The target is a RES domain-containing protein from the Bacteroidota/Chlorobiota group, and the sequence used here may represent just one domain. The site is a surface of helices and adjoining loops, mixing hydrophobic and charged side chains. Nothing here has been measured: every structure and every effect on binding is a computed prediction.

Target sequence: MRVFRIEREKYLKTTLRGVGAALTDGFRWNSLNTYLVYTSESRALATLEIAVHLDLSEDLPTDRFYVEIDIPDSIEIAELRLEDLPNGWDAKPPILETQYIGDDFVRGHSAAVLKVPSSIVPFEYNYLINPGHRDASKISVVSKTPMVFDQRIGQSKHRR

The starting design is a 90-residue minibinder: GRRGLDMLEAMEERARKGLEEVMRMDLPEEIKELAEELMKYAPESLRVLAVATKSFDELREARSASPEERERIFREVLRRGREALEREKR

Backbone model:
């Protein structure tokens, strides 16, 4: 299957290492020092996941790429279903319990990929890749395409 | 093809192994009692299971922590665990 993430140009070569999530507070499915690669089922979902964290009153970034990633069909995918999640799993900011769940997923090594609901678009899914899993080496980047934000996404009354 | 791995079953199995390890450690009795009570409710509550897994990881890491850091870990484990259990017992 194909999944997608958005990455800064200077980090493209290391995009499957999960460094950004490990070093940044505030991710939904991991705590600090847990290496996890966030991907989305589509480029559109990946765009929305990034857009909600941008200061839209500032100039939009111009150094981003869509990264297309292949997850071979032989890779087992663990799933957390919406009905199994604790109340508040989609809160802003994230609750600690979803971070603990993702931390456990990474330490457990039972699967390379965890399918989770998107907190932004109902019935769409993000795919979290454990870079430390033995099967992670079978997951690969297959294309990189420059990303251009449509200026209407960041439009305020003083822009146009 | 793709199969749904039961994440909850796998997470619970890891937590049960974590409890076994915690019970063999030299820890305050209050911590061991909390660990057992968390695992009593964990099969029925993902919130409690998540708290249990985090707490057991922290307790294992405390073995290599300074005395001051170990005390901080114990206080947080007790606070967080008691809060989770109180919500379940309502």
């Amino acid at each position: 299957m194909r999944v997608f993430r958005i990455e800064r140009e200077k980090y493209l070569k290391t995009t499957l290492r999960g460094v950004g999530a490990a070093l940044t507070d505030g991710f939904r499915w991991n705590s600090l020092n847990t290496y996890l690669v966030y991907t989305s089922e589509s480029r559109a979902l990946a765009t929305l996941e990034i857009a909600v964290h941008l200061d839209l009153s500032e100039d939009l970034p111009t150094d981003r790429f869509y990264v297309e990633i292949d997850i071979p069909d032989s890779i087992e995918i663990a799933e957390l279903r919406l009905e199994d999640l604790p109340n508040g799993w989609d809160a802003k900011p994230p609750i600690l319990e979803t971070q603990y769940i993702g931390d456990d997923f990474v330490r457990g090594h039972s699967a390379a990929v965890l399918k989770v609901p998107s907190s932004i678009v109902p019935f769409e899914y993000n795919y979290l890749i454990n870079p430390g899993h033995r099967d992670a080496s079978k997951i690969s980047v297959v294309s990189k395409t420059p990303m251009v934000f449509d200026q209407r996404i960041g439009q305020s009354k003083h822009r146009r | 093809g793709r199969r749904g791995l039961d994440m909850l079953e796998a997470m619970e199995e890891r937590a049960r192994k974590g409890l076994e390890e915690v019970m063999r450690m030299d820890l305050p009795e209050e911590i061991k009692e909390l660990a057992e009570e968390l695992m009593k409710y964990a099969p029925e509550s993902l919130r409690v299971l998540a708290v249990a897994t985090k707490s057991f990881d922290e307790l294992r890491e405390a073995r290599s922590a300074s005395p001051e850091e170990r005390e901080r870990i114990f206080r947080e484990v007790l606070r967080r665990g008691r809060e989770a259990l109180e919500r379940e017992k309502r």

The binder's first helix lays Met7 against target Leu80, Phe105 and Leu114, and Met11 against Ile101 and Asp104, while its Arg14 forms a salt bridge with Asp104. Its third helix runs past target Pro86, Glu97, Tyr100 and Arg107, and its fourth also reaches Tyr100. Each round mutates the current lead, initially this design, and is judged against it. Mutated positions always belong to the binder.

Round 1 changes arginine 2 to lysine, leucine 5 to tyrosine and lysine 54 to tyrosine. The verdict is much weaker predicted binding. Before the change, Arg2 and Leu5 lie in the opening loop, the first grazing target Ile77 and the second resting on Ala78 and Ser110. Lys54, in the third helix, leans on target Tyr100. The variant has no reliable bound structure, so its contacts cannot be read. Either new aromatic ring might be hard to accommodate, but we cannot single out a cause. The starting design remains the current lead.

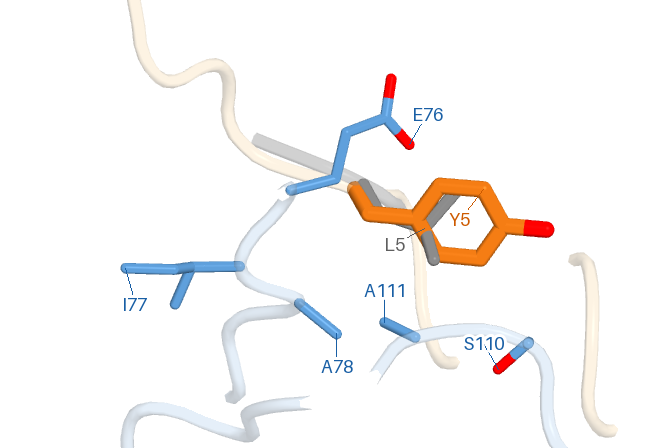
Leucine 5 to tyrosine near target Ile77, Ala78 and Ser110, with the old side chain gray, the new one orange and target residues blue. These views use one predicted model apiece and draw its polar contacts as dashes; the text counts only contacts that most of the models share.

Round 2 tries alanine 10 to methionine and lysine 54 to arginine, and modelled binding rises. In the first helix, Ala10 hardly reaches target Ser110, whereas the longer methionine packs against it. Arg54 keeps the contact with target Tyr100 and adds a salt bridge to Asp103, though it also comes near the positive Arg107. Elsewhere, binder Asp6 pairs with target Arg81, Met7 forms a backbone hydrogen bond with Glu79, and Arg14 hydrogen-bonds to Ser110. The gain could come from either mutation, and both are carried forward.

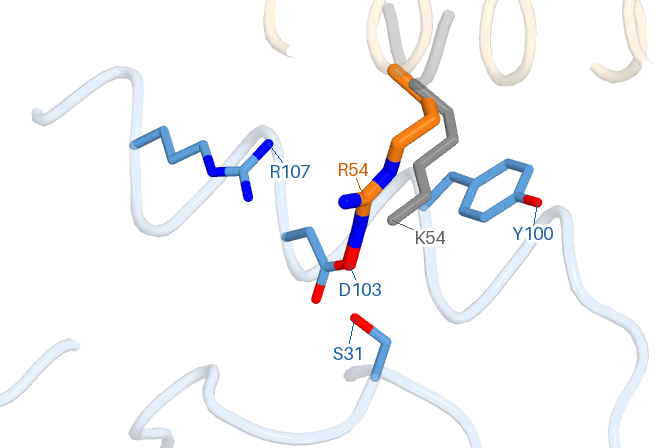
Lysine 54 to arginine, with target Tyr100, Asp103 and Arg107.

Round 3 modifies the binder through leucine 46 to threonine alone, and predicted affinity rises sharply. In the third helix, the leucine packs on target Leu85, Pro86 and Ile101. Threonine retains only the Pro86 contact, but gains a hydrogen bond to the backbone of Asp84. Binder Arg80 also gains a hydrogen bond to target Tyr100, while Val51 loses touch with that ring. A reasonable inference is that a small side chain able to bond with the target's backbone suits this spot better than a larger, purely hydrophobic one. Thr46 joins the current lead.

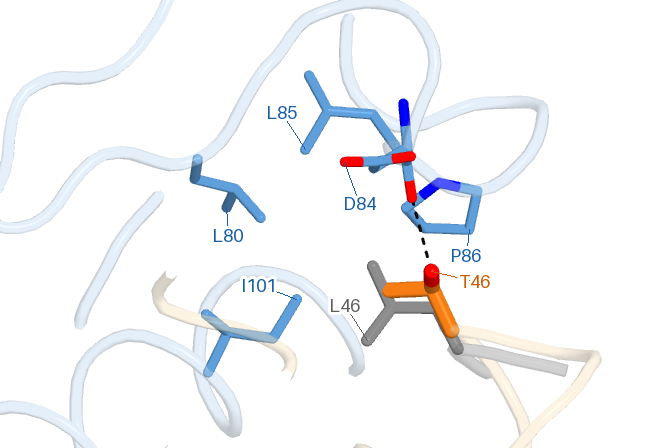
Leucine 46 to threonine, with target Asp84, Leu85, Pro86 and Ile101.

Round 4 combines aspartate 6 to asparagine, arginine 47 to asparagine and aspartate 57 to arginine. The variant is predicted to be affinity-enhancing. Asp6 has a salt bridge with target Arg81 but sits near the like-charged Asp84; neutral asparagine gives up both interactions and only brushes the surface. In the third helix, Arg47 packs on target Pro86 and Glu97. Asn47 keeps those contacts, adds Asn87, and hydrogen-bonds to both Glu97 and the Asn87 backbone. Its neighbour Thr46 now touches target Leu85.

Further along that helix, position 57 escapes the like charge of target Asp104, but trades a salt bridge with Arg107 for packing against it with the same charge, which hardly explains a gain. The hydrogen bonds of Asn47 are a plausible source, though no mutation is isolated. All three are kept.

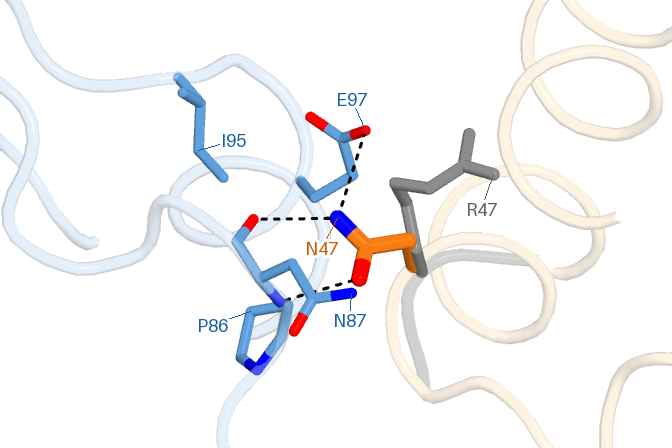
Arginine 47 to asparagine, with target Pro86, Asn87 and Glu97.

Round 5 changes threonine 46 to isoleucine and arginine 57 to lysine. The verdict is a large reduction in predicted binding. Isoleucine branches like threonine and still packs on target Asp84, Leu85 and Pro86, but it has no hydroxyl and loses the bond to the Asp84 backbone. Lys57 meets target Arg107 much as the arginine does. Binder Asn47 also loses its packing on Asn87, and Glu61 its salt bridge with Arg107, while Arg2 gains a bond to the backbone of target Asp73. Read alongside round 3, this points to the missing hydroxyl as the likelier cause. Neither mutation is kept.

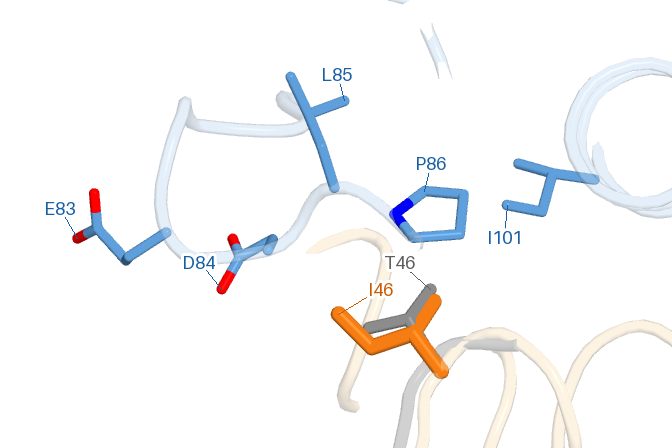
Threonine 46 to isoleucine, with target Asp84, Leu85 and Pro86.

Round 6 tries methionine 7 to leucine, and modelled binding holds about steady. Leucine preserves the backbone hydrogen bond with target Glu79 and the packing on Phe105 and Leu114. It loses Leu80, while binder Asn6 settles against target Arg81. This hydrophobic patch appears to accept either side chain. The current lead keeps methionine.

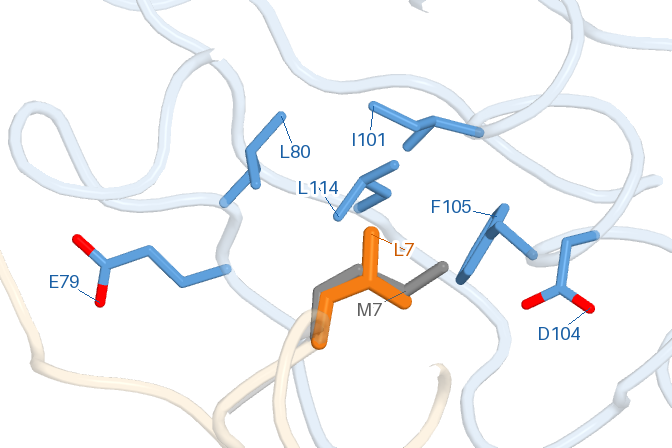
Methionine 7 to leucine, with target Glu79, Leu80, Phe105 and Leu114.

Round 7 modifies the third helix through threonine 46 to leucine, arginine 57 to glutamate and glutamate 61 to lysine, and predicted affinity falls steeply. No dependable pose emerges, so we can reason only from the old contacts. Leucine cannot supply threonine's bond to the target Asp84 backbone. Glu57 could in principle attract target Arg107, but Lys61 puts a positive charge where a salt bridge to that arginine stood. Earlier designs dock with Leu46, so it probably does not explain the lost pose by itself. The variant is discarded.

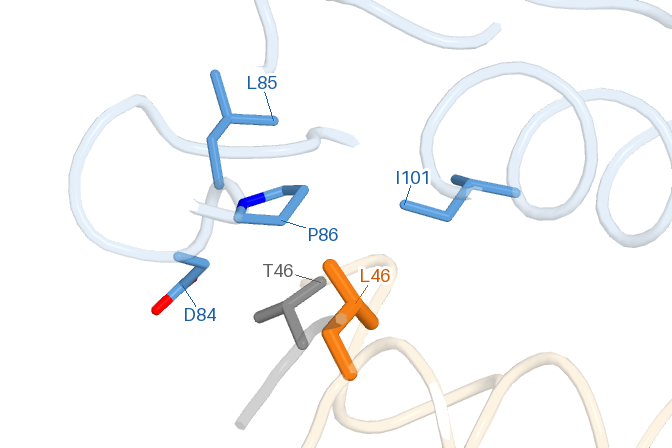
Threonine 46 to leucine, with target Asp84, Leu85, Pro86 and Ile101.

Round 8 pairs leucine 5 to methionine with arginine 80 to glutamine. The variant is computed to be roughly affinity-preserving. Met5 still touches target Glu76 and exchanges Ala78 for Ser110. The backbone hydrogen bonds to target Ile77 and Glu79 persist, as they can with a different side chain. In the fourth helix, Gln80 keeps the hydrogen bond to target Tyr100 without arginine's packing, suggesting that this position needs no positive charge. The current lead stands.

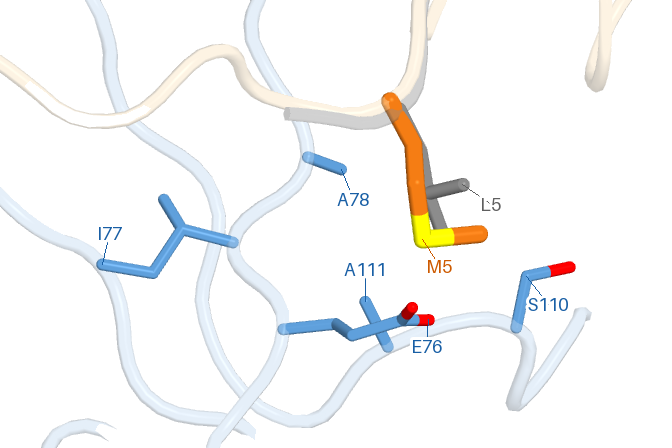
Leucine 5 to methionine, with target Glu76, Ile77, Ala78 and Ser110.

Round 9 changes threonine 53 to isoleucine, arginine 54 to aspartate and arginine 87 to histidine. The verdict is greatly reduced predicted binding. In the current lead, Thr53 rests on target Asp104, Arg54 engages Tyr100 and Asp103, and Arg87, in the fourth helix, just brushes Glu97. The variant cannot be placed with confidence. Aspartate at 54 may be repelled by Asp103, and isoleucine may be a poor neighbour for the charged Asp104, but these effects cannot be separated. None of the mutations is retained.

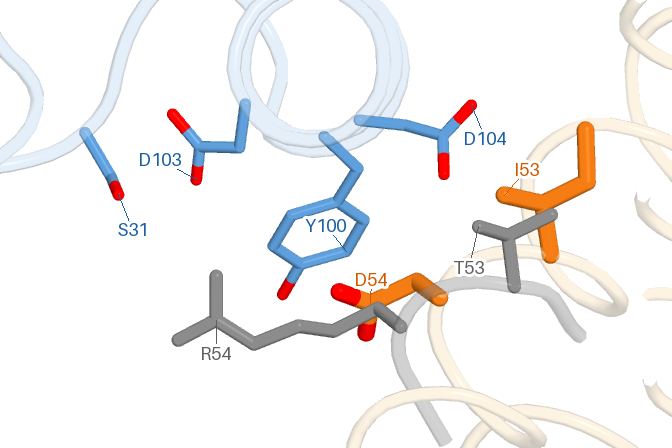
Arginine 54 to aspartate and threonine 53 to isoleucine, with target Tyr100, Asp103 and Asp104.

Round 10 tries glycine 1 to alanine, arginine 54 to lysine and glutamate 61 to leucine, and modelled binding stays about level. Position 1 has no lasting contact in either form. Lys54 still packs on target Tyr100 but drops the salt bridge to Asp103, and Leu61 gives up the one to Arg107. Binder Ala50 gains contact with Tyr100, while Asn47 loses its hydrogen bond to Glu97. These polar interactions seem dispensable here, perhaps because water competes well for exposed charges. The current lead is unchanged.

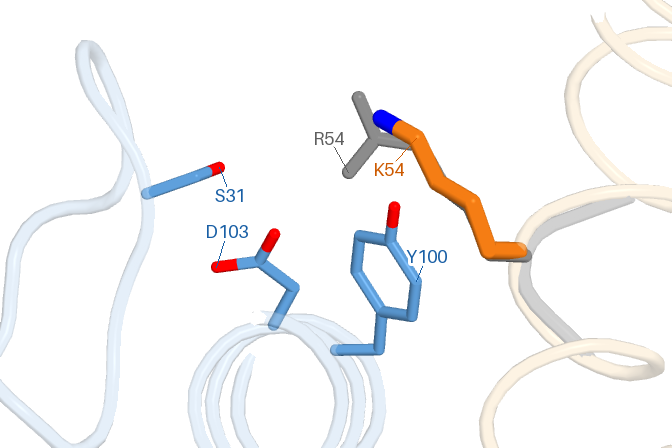
Arginine 54 to lysine, with target Ser31, Tyr100 and Asp103.

Round 11 alters the binder through arginine 54 to lysine and glutamate 88 to alanine, and predicted affinity barely moves. Position 88, in the fourth helix, makes no steady contact before or after, so this is a cleaner test of position 54. Lysine again holds target Tyr100 and loses Asp103. That salt bridge therefore appears to add little, which hints that Met10 may matter more to the gain in round 2. Neither mutation is adopted.

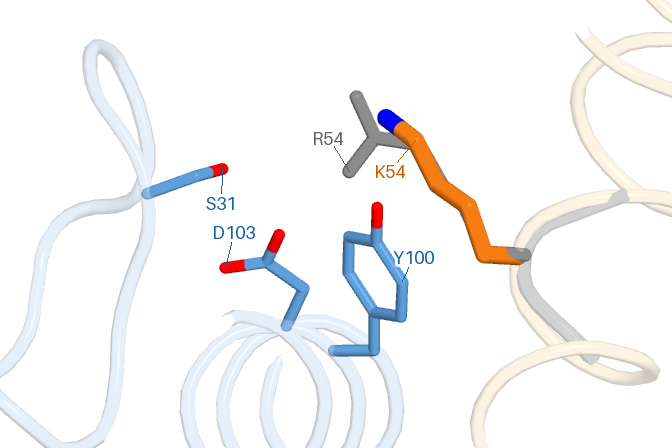
Arginine 54 to lysine, shown beside target Tyr100 and Asp103.

Round 12 combines arginine 57 to alanine with arginine 80 to methionine. The variant is predicted to leave affinity about the same. Ala57 still touches target Arg107 and removes a like-charge pairing, although binder Arg60 now approaches that arginine and Glu61 loses its bridge to it. Met80 gives up the hydrogen bond to target Tyr100 and only skims the ring, while binder Arg54 gains a hydrogen bond to Ser31. Unless gains and losses cancel, neither replaced arginine is essential. The current lead stays in place.

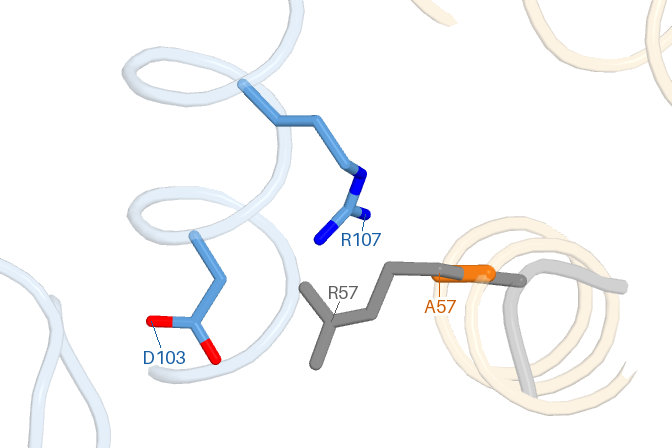
Arginine 57 to alanine, with target Asp103 and Arg107.

Round 13 changes asparagine 47 to histidine and arginine 54 to methionine. The verdict is far poorer predicted binding. Histidine keeps the packing and hydrogen bond with target Glu97, but loses Pro86 and Asn87, including the backbone bond. Binder Thr46 also leaves target Leu85, and new contacts from Leu8 to Leu80 and Ala50 to Tyr100 do not compensate. Met54 retains Tyr100 without the Asp103 bridge, as the tolerated lysine does. The loosened hold on the target loop is thus the likelier cause, though losing the charge at 54 may contribute. Both mutations are dropped.

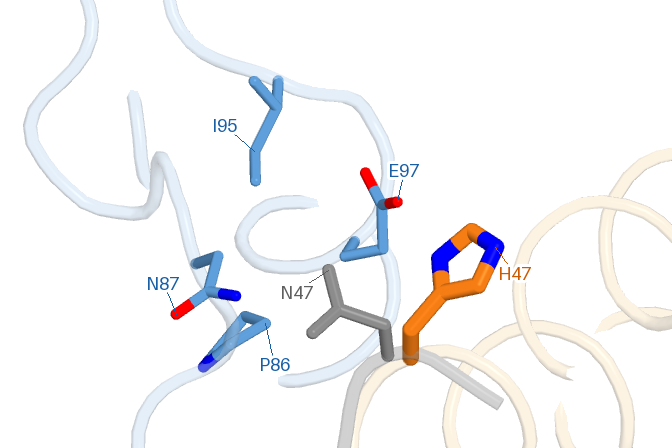
Asparagine 47 to histidine, with target Pro86, Asn87 and Glu97.

Round 14 tries methionine 10 to glutamine, methionine 11 to tyrosine and arginine 80 to lysine, and modelled binding drops heavily. Gln10 replaces packing on target Ser110 with a hydrogen bond, while binder Arg14 loses its own bond to Ser110 and its contact with Gly108. Tyr11 touches target Ile101 and Asp104, just as methionine does. Lys80 keeps only the hydrogen bond to Tyr100, like the tolerated glutamine. Suspicion therefore falls on the first helix, where a polar amide or a rigid ring may fit less well than methionine. The variant is set aside.

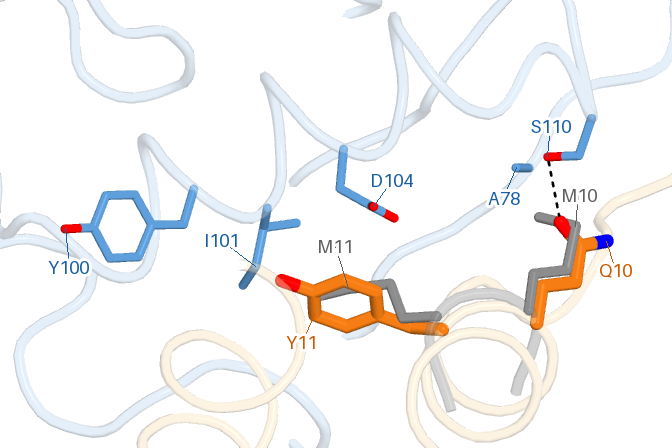
Methionine 11 to tyrosine and methionine 10 to glutamine, with target Ile101, Asp104 and Ser110.

Round 15 modifies the binder through leucine 5 to glutamine, asparagine 6 to lysine and methionine 11 to glutamine, and predicted affinity falls a long way. The modelled complex is too uncertain to yield contacts. The glutamines replace hydrophobic side chains, Leu5 against target Glu76 and Ala78, and Met11 against Ile101 and Asp104. Lysine adds a charge where Asn6 lightly touches target Glu79, Arg81 and Asp84. Lost hydrophobic packing is a plausible explanation, but no single mutation can be blamed, and none is kept.

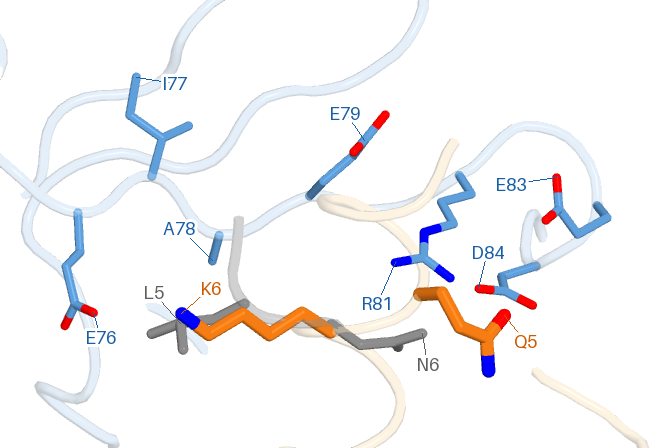
Leucine 5 to glutamine and asparagine 6 to lysine, laid onto the earlier design's pose, with target Glu76, Ala78, Glu79, Arg81 and Asp84.

The best design overall is the one from round 4, which differs from the start by Asn6, Met10, Thr46, Asn47, Arg54 and Arg57. Its interface is modelled with confidence, and it is predicted to bind far better than the starting design.

Final sequence: GRRGLNMLEMMEERARKGLEEVMRMDLPEEIKELAEELMKYAPESTNVLAVATRSFRELREARSASPEERERIFREVLRRGREALEREKR

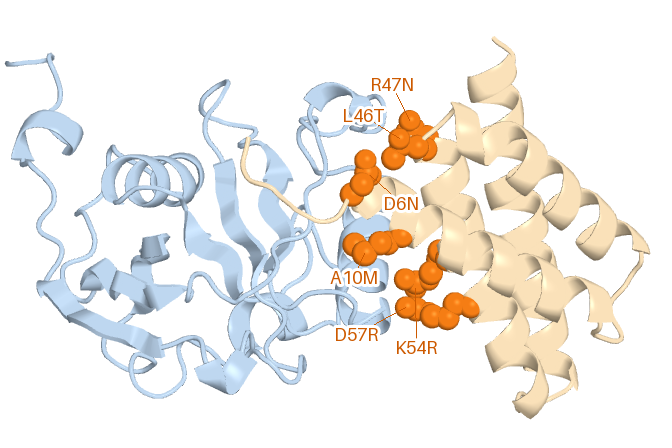
The whole final complex, with the target pale blue, the binder pale orange and side chains that differ from the start as orange spheres.

What does this target want? Most clearly, the predictions favor small polar side chains against its stretch from Asp84 to Asn87. Threonine at binder position 46 bonds to the Asp84 backbone and gives the one large gain traced to a single mutation. Asparagine at 47 bonds to the Asn87 backbone, though its benefit is seen only alongside other changes. The predictions argue against leucine or isoleucine at 46 and, less firmly, histidine at 47.

At the binder's amino-terminal end, they favor flexible hydrophobic side chains: leucine or methionine at 5 and 7, with position 7 covering target Phe105 and Leu114, and methionine at 10 and 11 against Ser110 and Ile101. Arg14, never mutated, supplies a salt bridge to target Asp104. Every variant with glutamine or tyrosine at 5, 10 or 11 fares much worse, although each carries other mutations too.

At 54, the predictions favor a long, positive side chain lying on target Tyr100, either arginine or lysine, while variants with aspartate, methionine or tyrosine there do badly. Positions 57, 61 and 80 appear more forgiving, though reversing the charge at 61 is suspect. Overall, bonds to the target's backbone and well-fitted hydrophobic packing seem to count for more in predicted binding than the salt bridges to Asp103 and Arg107.